Mutating an antibody Fv against a cupin domain

The target was a Cupin type-2 domain-containing protein.

Target sequence: MSFLNLEQLPFVGMSYEFAGEKQGAPFSAYIVTAKPGQGPPLHTHPYVEVAFTLEGCATITVGEETHEVNDGGIVVIPANTPHRFVNTGDATLRQIGIHASPRFIQTNLA

Starting Fv, numbered sequentially along each chain: VH: QVQLVQSGAEVKKPGASVKVSCKASGYIYEYAYIHWVRQAPGQGLEWMGYIRLSDGKTKYNEKFKGKATMTSDTSASTAYMELSSLRSDDTAVYYCARLTGPGFFGFAYWGQGTTVTVSS VL: DIVMTQSPSTLSASVGDRVTITCKASQSIYKELAWYQQKPGKAPKLLISDASTLQSGVPSRFSGSGSGTEFTLTISSLQPDDFATYFCQQHLSTPFTFGQGTKLEIK

The two are predicted to dock like this:
Amino acid sequence: MSFLNLEQLPFVGMSYEFAGEKQGAPFSAYIVTAKPGQGPPLHTHPYVEVAFTLEGCATITVGEETHEVNDGGIVVIPANTPHRFVNTGDATLRQIGIHASPRFIQTNLA
Amino acid sequence: QVQLVQSGAEVKKPGASVKVSCKASGYIYEYAYIHWVRQAPGQGLEWMGYIRLSDGKTKYNEKFKGKATMTSDTSASTAYMELSSLRSDDTAVYYCARLTGPGFFGFAYWGQGTTVTVSS
Amino acid sequence: DIVMTQSPSTLSASVGDRVTITCKASQSIYKELAWYQQKPGKAPKLLISDASTLQSGVPSRFSGSGSGTEFTLTISSLQPDDFATYFCQQHLSTPFTFGQGTKLEIK
Repeated sequence: MSFLNLEQLPFVGMSYEFAGEKQGAPFSAYIVTAKPGQGPPLHTHPYVEVAFTLEGCATITVGEETHEVNDGGIVVIPANTPHRFVNTGDATLRQIGIHASPRFIQTNLA
Repeated sequence: QVQLVQSGAEVKKPGASVKVSCKASGYIYEYAYIHWVRQAPGQGLEWMGYIRLSDGKTKYNEKFKGKATMTSDTSASTAYMELSSLRSDDTAVYYCARLTGPGFFGFAYWGQGTTVTVSS
Repeated sequence: DIVMTQSPSTLSASVGDRVTITCKASQSIYKELAWYQQKPGKAPKLLISDASTLQSGVPSRFSGSGSGTEFTLTISSLQPDDFATYFCQQHLSTPFTFGQGTKLEIK
């Protein structure tokens, strides 16, 4: 299928899931719509992830660094690097997390 | 129980300024924001912006940039909004409001409102 | 800015009636919609968030529905306490915006 809408994707927790292997793409993506206070636990991926904050305020931890990002913030998360985010704003956090793999692979640390 | 208590009514002349306070009490979570909403006489509600109590981070509705200045006193759990260069069309009730809490949307908590009247 | 348009502006009804208020968004807001009740001289009171989630303590005669661009607030059997002005509000993106209000009056 070459034309999709977000409503056709699985919605799990706070994100629509675009699984590249199911769509014929060499990558996967989470389209995040997190409420204030939402975020995943600390975790790793065996591939690079790039997070694009489209709207809102997120506090993002990558390795031992923690930074607040806002509209237009871009974070590159190296492979096997512990990371998480939390919506520390008061509006919906809209973010796209691009995973450099056609499959989602996640190891939770907490 | 969460409460938002605002400062009392103000009567001002054109060109003056006014500072409205909003003191939060009860449960206050780490990243809590105070929103400011105005309501002109006989009119609807307008979102003016918000301030995060923990560090004073703000966001303004573009319409009110230059008119409103939001500040906070973290130790007193109090948000402030100053309106400058008052005109008669700034006459309104000004509310502070807060979301229900983490994981929830909607302004569940409102101050009682502060009436600001600007007249010559 | 996302424009929220309510209808009707004024609604006259009797105790016991079923009433419906409509709110339209200028673009899709998914389910990011709240409803408020306001009585004269009082702050707004949150009734519903996320289009249909009833706030704790709000009577079950209130319900909300809709997604995308069109939403409704329904009061199944109007009570004397329900005569007030009602506002919708989108909470998808800043600036947050409200509908112009619907005044519900006793017939």

No laboratory measurement supports these structures or binding outcomes; all are predictions.

1. Heavy T100R replaced a CDR-H3 threonine that had no lasting contact with the target. Carrying this mutation, the binder was predicted to attach far less firmly than the starting design, and the threonine stayed. No reliable bound structure emerged. Lost contacts could not explain this, although a long, charged arginine may have disturbed the loop.

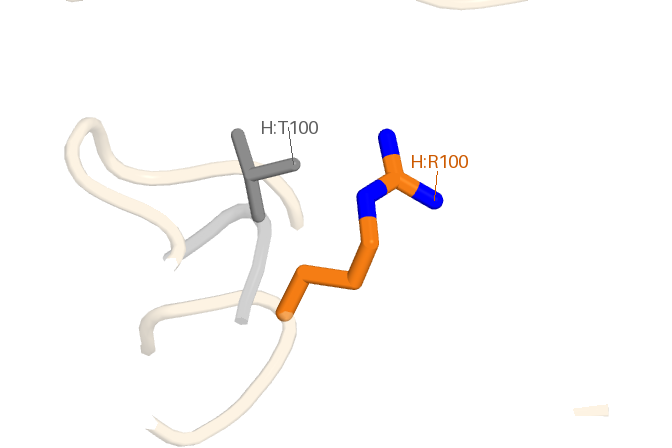
Heavy T100R, with the old side chain gray and the new one orange; target residues, blue in close-ups, are too distant to appear here. Throughout, dashed lines are the polar contacts of just the one model drawn; the text counts only contacts that most of the models share.

2. Light Y30I and D50T changed a CDR-L1 tyrosine that grazed target L6 and a CDR-L2 aspartate that formed a salt bridge with target K35. In the model, the pair appeared to leave the binder much worse at binding, and both were dropped. The variant's placement was uncertain. Neutral threonine could not replace the charge pairing, a plausible cause, but the two effects were not separated.

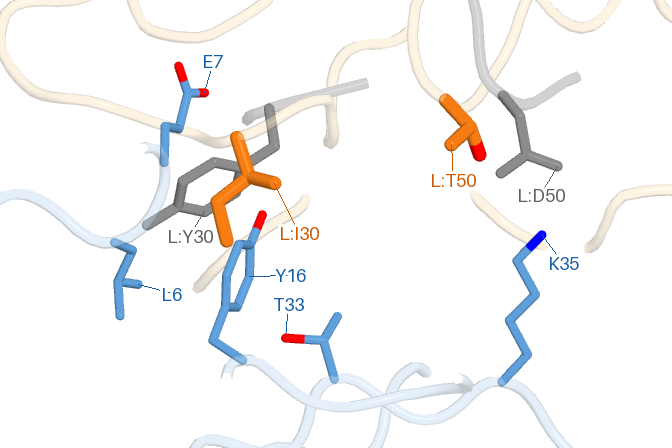
Light Y30I and D50T with target L6, E7, Y16, T33 and K35.

3. Heavy F105Y was combined with light S93Y. The CDR-H3 phenylalanine lay against target K35, P36, A91 and T92, while the CDR-L3 serine only brushed target E55. Compared with the best design so far, the variant ranked far lower for predicted binding and was discarded. Its contacts could not be assigned. Either a buried hydroxyl at heavy 105 or extra bulk at light 93 might have been responsible.

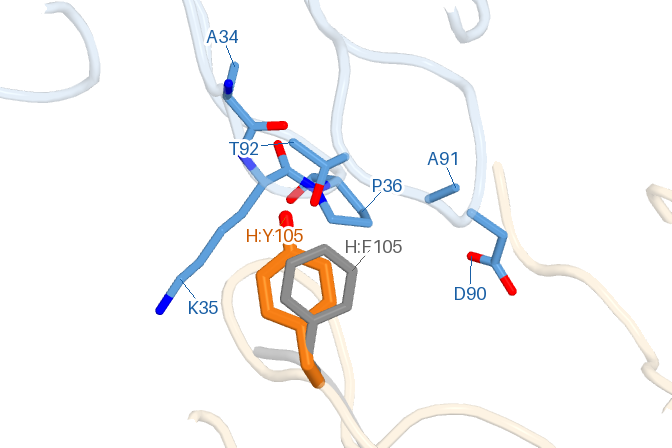
Heavy F105Y, overlaid on the earlier pose, with target K35, P36, A91 and T92.

4. Light F96Y added a hydroxyl to a CDR-L3 ring that rested on target A91. With this mutation, the binder was expected to hold the target far less firmly, so phenylalanine was retained. The model settled on no clear arrangement. Alanine's methyl group offers no hydrogen bond, so the hydroxyl may have lost its water without gaining a partner.

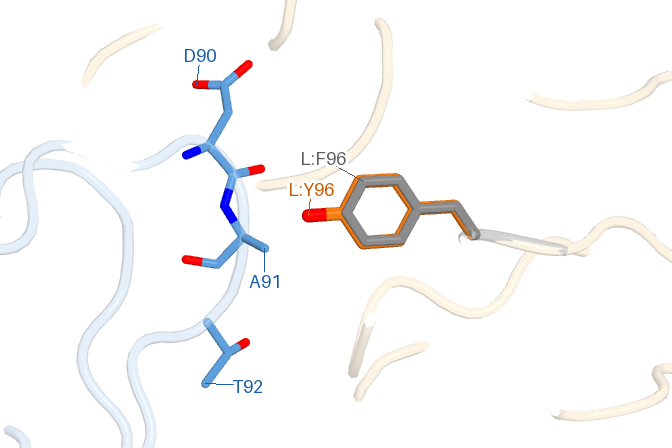
Light F96Y, overlaid on the earlier pose, with target D90, A91 and T92.

5. Light D50Y exchanged the aspartate paired with target K35 for an uncharged aromatic residue. The mutation appeared to make the modelled binder far worse at binding and was rejected. No dependable complex was obtained. As in round 2, a negative charge beside the lysine had been removed, suggesting that the salt bridge mattered, though tyrosine's size could also have hurt.

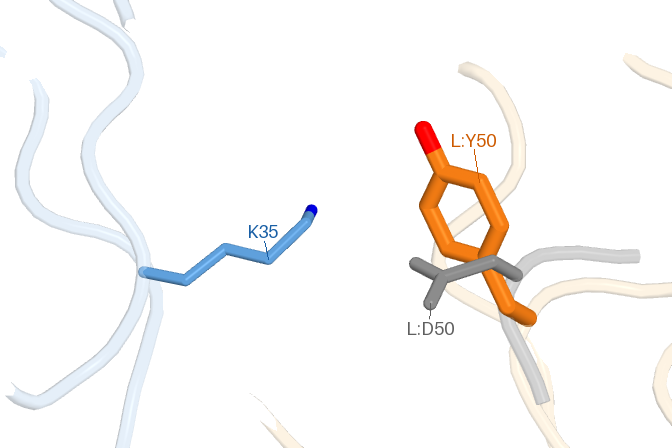
Light D50Y with target K35.

6. Heavy A32M lengthened a CDR-H1 side chain that made no consistent target contact. Against the best design so far, still the starting sequence, the variant ranked far lower for computed binding and was set aside. It could not be positioned reliably. Direct contacts offered no explanation; methionine may have fitted poorly among the surrounding antibody residues.

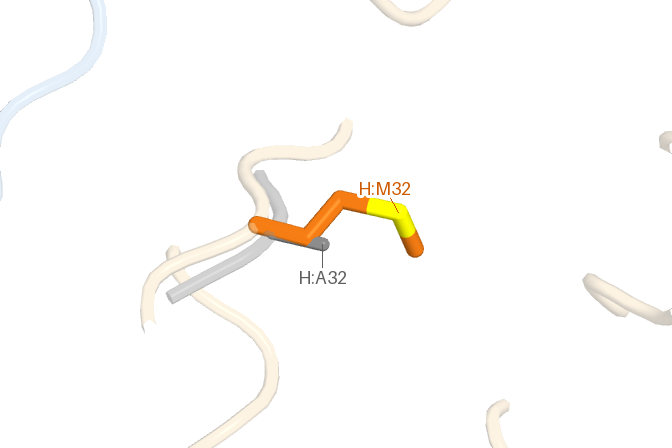
Heavy A32M, overlaid on the earlier pose, with no target residue near enough to draw.

7. Light S93T and F96L altered two CDR-L3 residues, the serine that skimmed target E55 and the phenylalanine against target A91. Carrying both, the binder was predicted to attach much less firmly, and neither was kept. Its interface remained undefined. Together with round 4, this suggested a preference for phenylalanine's flat, nonpolar ring, although the branched threonine might have contributed.

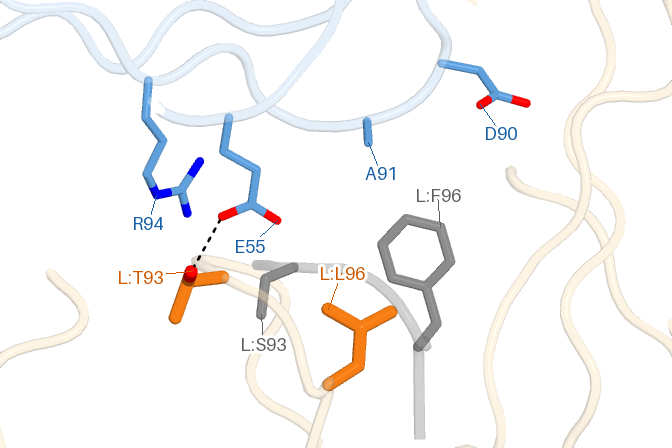
Light S93T and F96L with target E55, D90, A91 and R94.

8. Heavy L99H replaced a CDR-H3 leucine nestled against target P36 and D90. In the model, histidine appeared to leave the binder far worse at binding, so leucine remained. No trustworthy set of new contacts emerged. A rigid, polar imidazole probably matched the proline's hydrocarbon surface less well than leucine had.

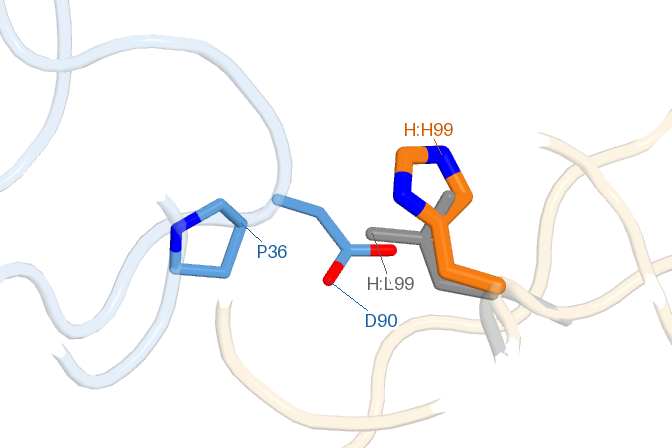
Heavy L99H, overlaid on the earlier pose, with target P36 and D90.

9. Heavy R52H changed a CDR-H2 arginine that made a salt bridge with target E68 and a hydrogen bond to the backbone of target T88. Benchmarked against the best design so far, the variant ranked far lower for predicted binding and was dropped. Its orientation on the target was unresolved. Histidine, shorter and mostly neutral, was unlikely to sustain both interactions.

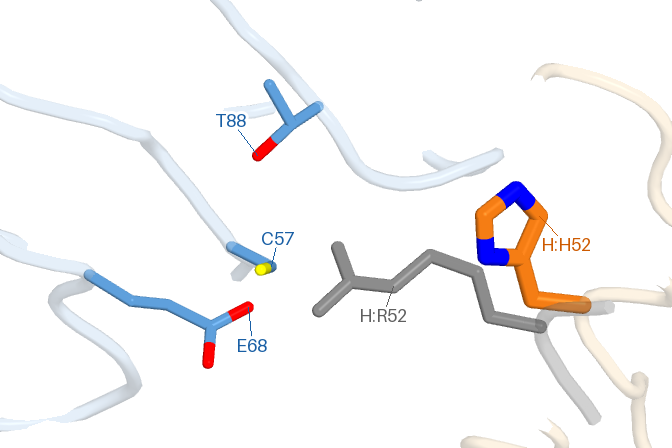
Heavy R52H with target C57, E68 and T88.

10. Heavy A32M was paired with heavy F105L. The alanine had no regular target contact, whereas the phenylalanine covered target K35, P36, A91 and T92. With both mutations, the binder was predicted to attach more firmly, and it became the best design so far. Heavy M32 stayed off the target, and heavy L105 touched target P36 and A91. Elsewhere, light Y30 now leaned on target R94, and light E32 formed a hydrogen bond with target T92. Only F105L distinguished this variant from that of round 6, so leucine made the difference when methionine was present, perhaps by letting the light chain settle closer. Whether methionine itself helped was unknown.

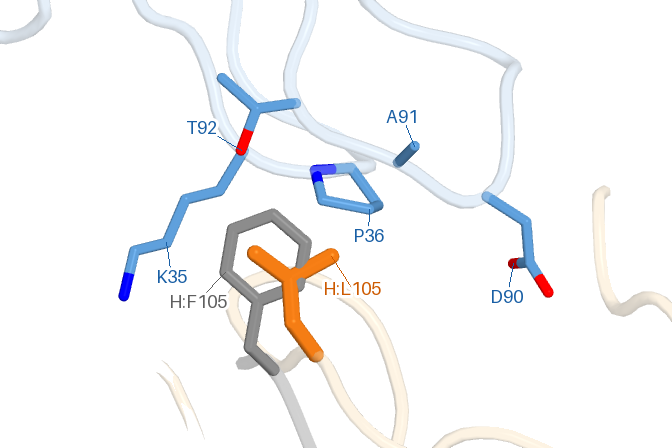
Heavy F105L with target K35, P36, D90, A91 and T92.

11. Heavy L99K and L105F replaced two leucines, the first now touching target D90 and the second target P36 and A91. The pair appeared to leave the modelled binder much worse at binding, and both leucines were kept. No convincing complex was found. Lysine might have paired with the aspartate, but its effect was obscured because the variant also restored the heavy M32 and F105 combination that fared badly in round 6.

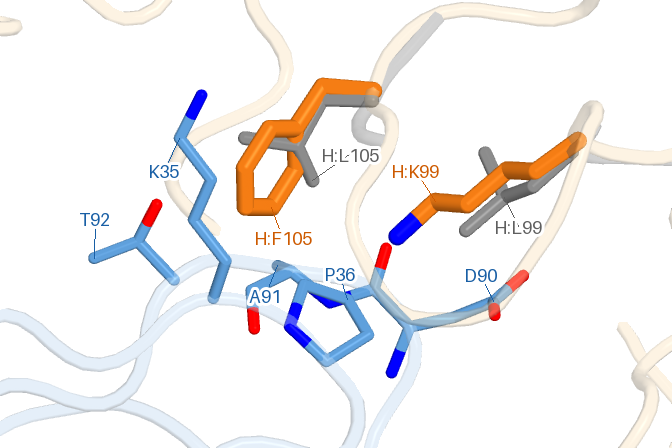
Heavy L99K and L105F, overlaid on the earlier pose, with target K35, P36, D90, A91 and T92.

12. Light F96Y was tried on the round 10 design, where the phenylalanine still met target A91. Relative to that design, the variant ranked far lower for computed binding and was discarded. Again it lacked a reliable bound structure. The same result in two backgrounds strengthened the inference that this site accommodated a hydroxyl poorly.

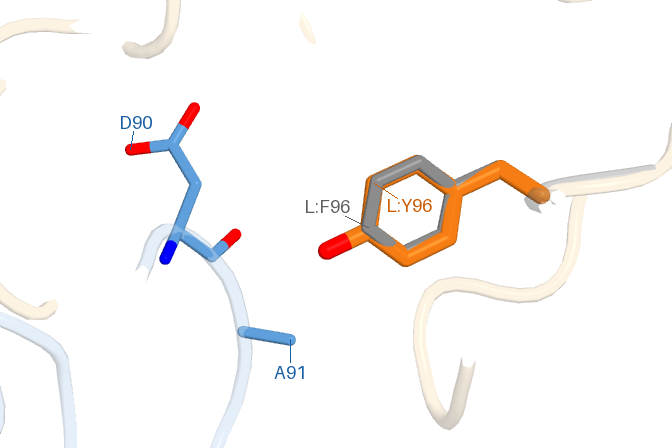
Light F96Y, overlaid on the earlier pose, with target D90 and A91.

13. Heavy G103R came with light L92K. The CDR-H3 glycine shared a backbone-to-backbone hydrogen bond with target P36, and the CDR-L3 leucine lay against target E55. Carrying the pair, the binder was expected to attach far less firmly, so neither went forward. New contacts were uncertain. Glycine permits backbone angles that other residues resist, so arginine may have distorted the loop, though losing the leucine's packing was another possibility.

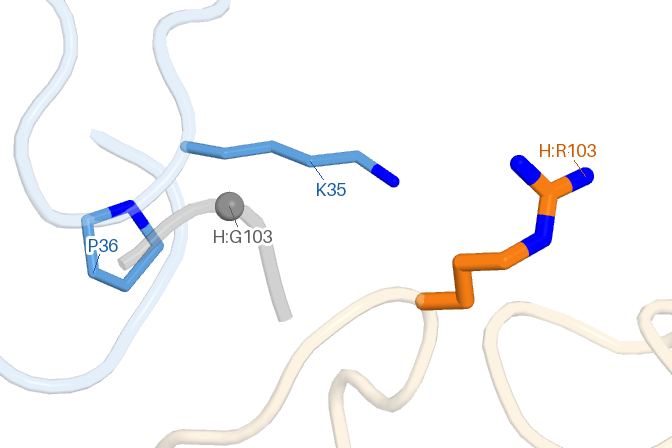
Heavy G103R, overlaid on the earlier pose, with target K35 and P36.

14. Heavy H35Y replaced a CDR-H1 histidine that pressed against target D90 and hydrogen-bonded to it. In the model, tyrosine appeared to make the binder far worse at binding, and histidine stayed. The variant had no well-defined placement. Tyrosine can also donate a hydrogen bond, but its longer reach probably misplaced the donor or crowded the aspartate.

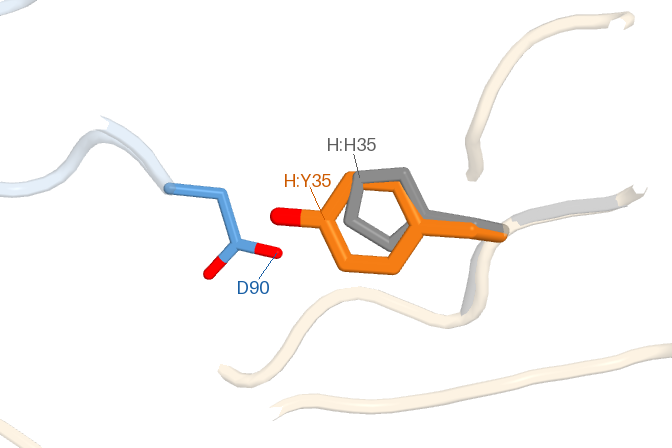
Heavy H35Y, overlaid on the earlier pose, with target D90.

15. Heavy G103W and light Y30W put tryptophans in place of the glycine bonded to target P36 and the tyrosine resting on target R94. Against the best design so far, the variant ranked far lower for predicted binding and was rejected. Its interface could not be described with confidence. A need for glycine would fit both this round and round 13, but neither isolated that position.

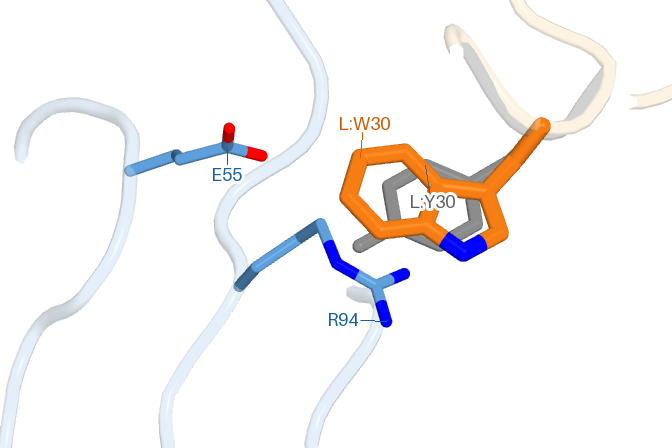
Light Y30W, overlaid on the earlier pose, with target E55 and R94.

16. Heavy F107W enlarged a CDR-H3 aromatic residue that had no lasting target contact. With tryptophan there, the binder was predicted to attach more firmly, and the mutation joined heavy A32M and F105L in the best design so far. Heavy W107 only grazed target D90, but light E32 gained a salt bridge with target R94. The benefit was probably indirect, with the larger ring adjusting the loop or the fit between the heavy and light domains.

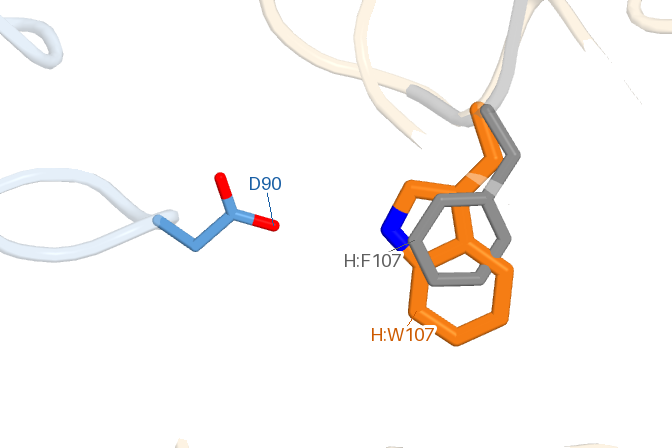
Heavy F107W with target D90.

17. Heavy L99R and L105Y changed the leucine then touching target P36 and D90 and the one touching target K35, P36 and A91. In the model, the pair appeared to leave the binder far worse at binding, and both were dropped. No credible bound arrangement resulted. Larger, more polar side chains may have crowded the surface around the proline, but neither could be blamed individually.

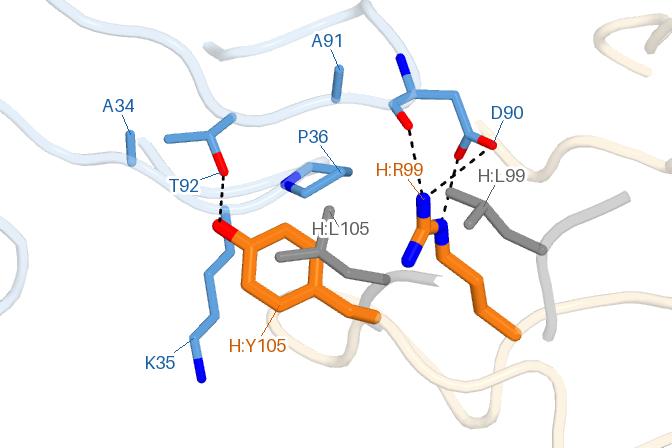
Heavy L99R and L105Y with target K35, P36, D90, A91 and T92.

The best design overall came from round 16 and carried heavy A32M, F105L and F107W. Its predicted binding ranked far above that of the start, and its interface was modelled with moderate confidence.

Final sequence: VH: QVQLVQSGAEVKKPGASVKVSCKASGYIYEYMYIHWVRQAPGQGLEWMGYIRLSDGKTKYNEKFKGKATMTSDTSASTAYMELSSLRSDDTAVYYCARLTGPGFLGWAYWGQGTTVTVSS VL: DIVMTQSPSTLSASVGDRVTITCKASQSIYKELAWYQQKPGKAPKLLISDASTLQSGVPSRFSGSGSGTEFTLTISSLQPDDFATYFCQQHLSTPFTFGQGTKLEIK

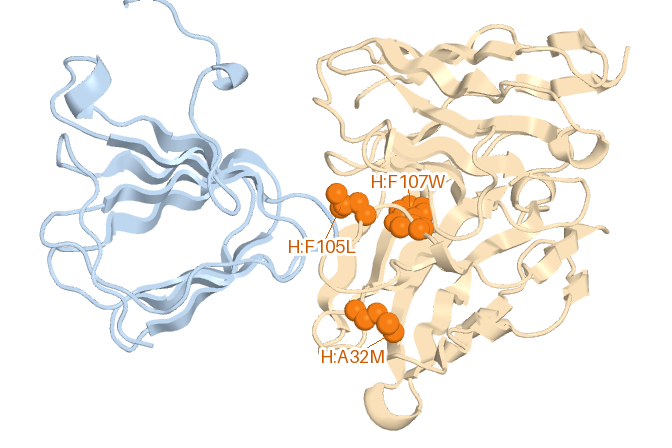
The whole final complex, with the target pale blue, the binder pale orange and side chains that differ from the start as orange spheres.

The predictions favored a binder that met the target's charges with opposite ones: light D50 at target K35, heavy R52 and K57 at target E68, and light E32 at target R94. Hydrogen bonds joined heavy H35 to target D90, heavy Y33 and R52 to the backbone of target T88, and the backbone of heavy G103 to that of target P36. Single mutations supported keeping light D50, heavy R52 and heavy H35. Heavy G103 was changed only alongside other residues, and the roles of heavy Y33, heavy K57 and light E32 rested on modelled contacts alone.

Around target P36 and A91, the predictions favored nonpolar side chains: leucine at heavy 99, leucine at heavy 105 alongside heavy M32, and phenylalanine at light 96. Light Y30 and L92 added packing against target R94, and tryptophan was preferred at heavy 107, on the fringe of the contact surface. The changes to avoid, by these predictions, were removing salt bridges, placing polar or charged groups at the nonpolar packing positions, putting arginine at heavy 100, and combining heavy M32 with heavy F105.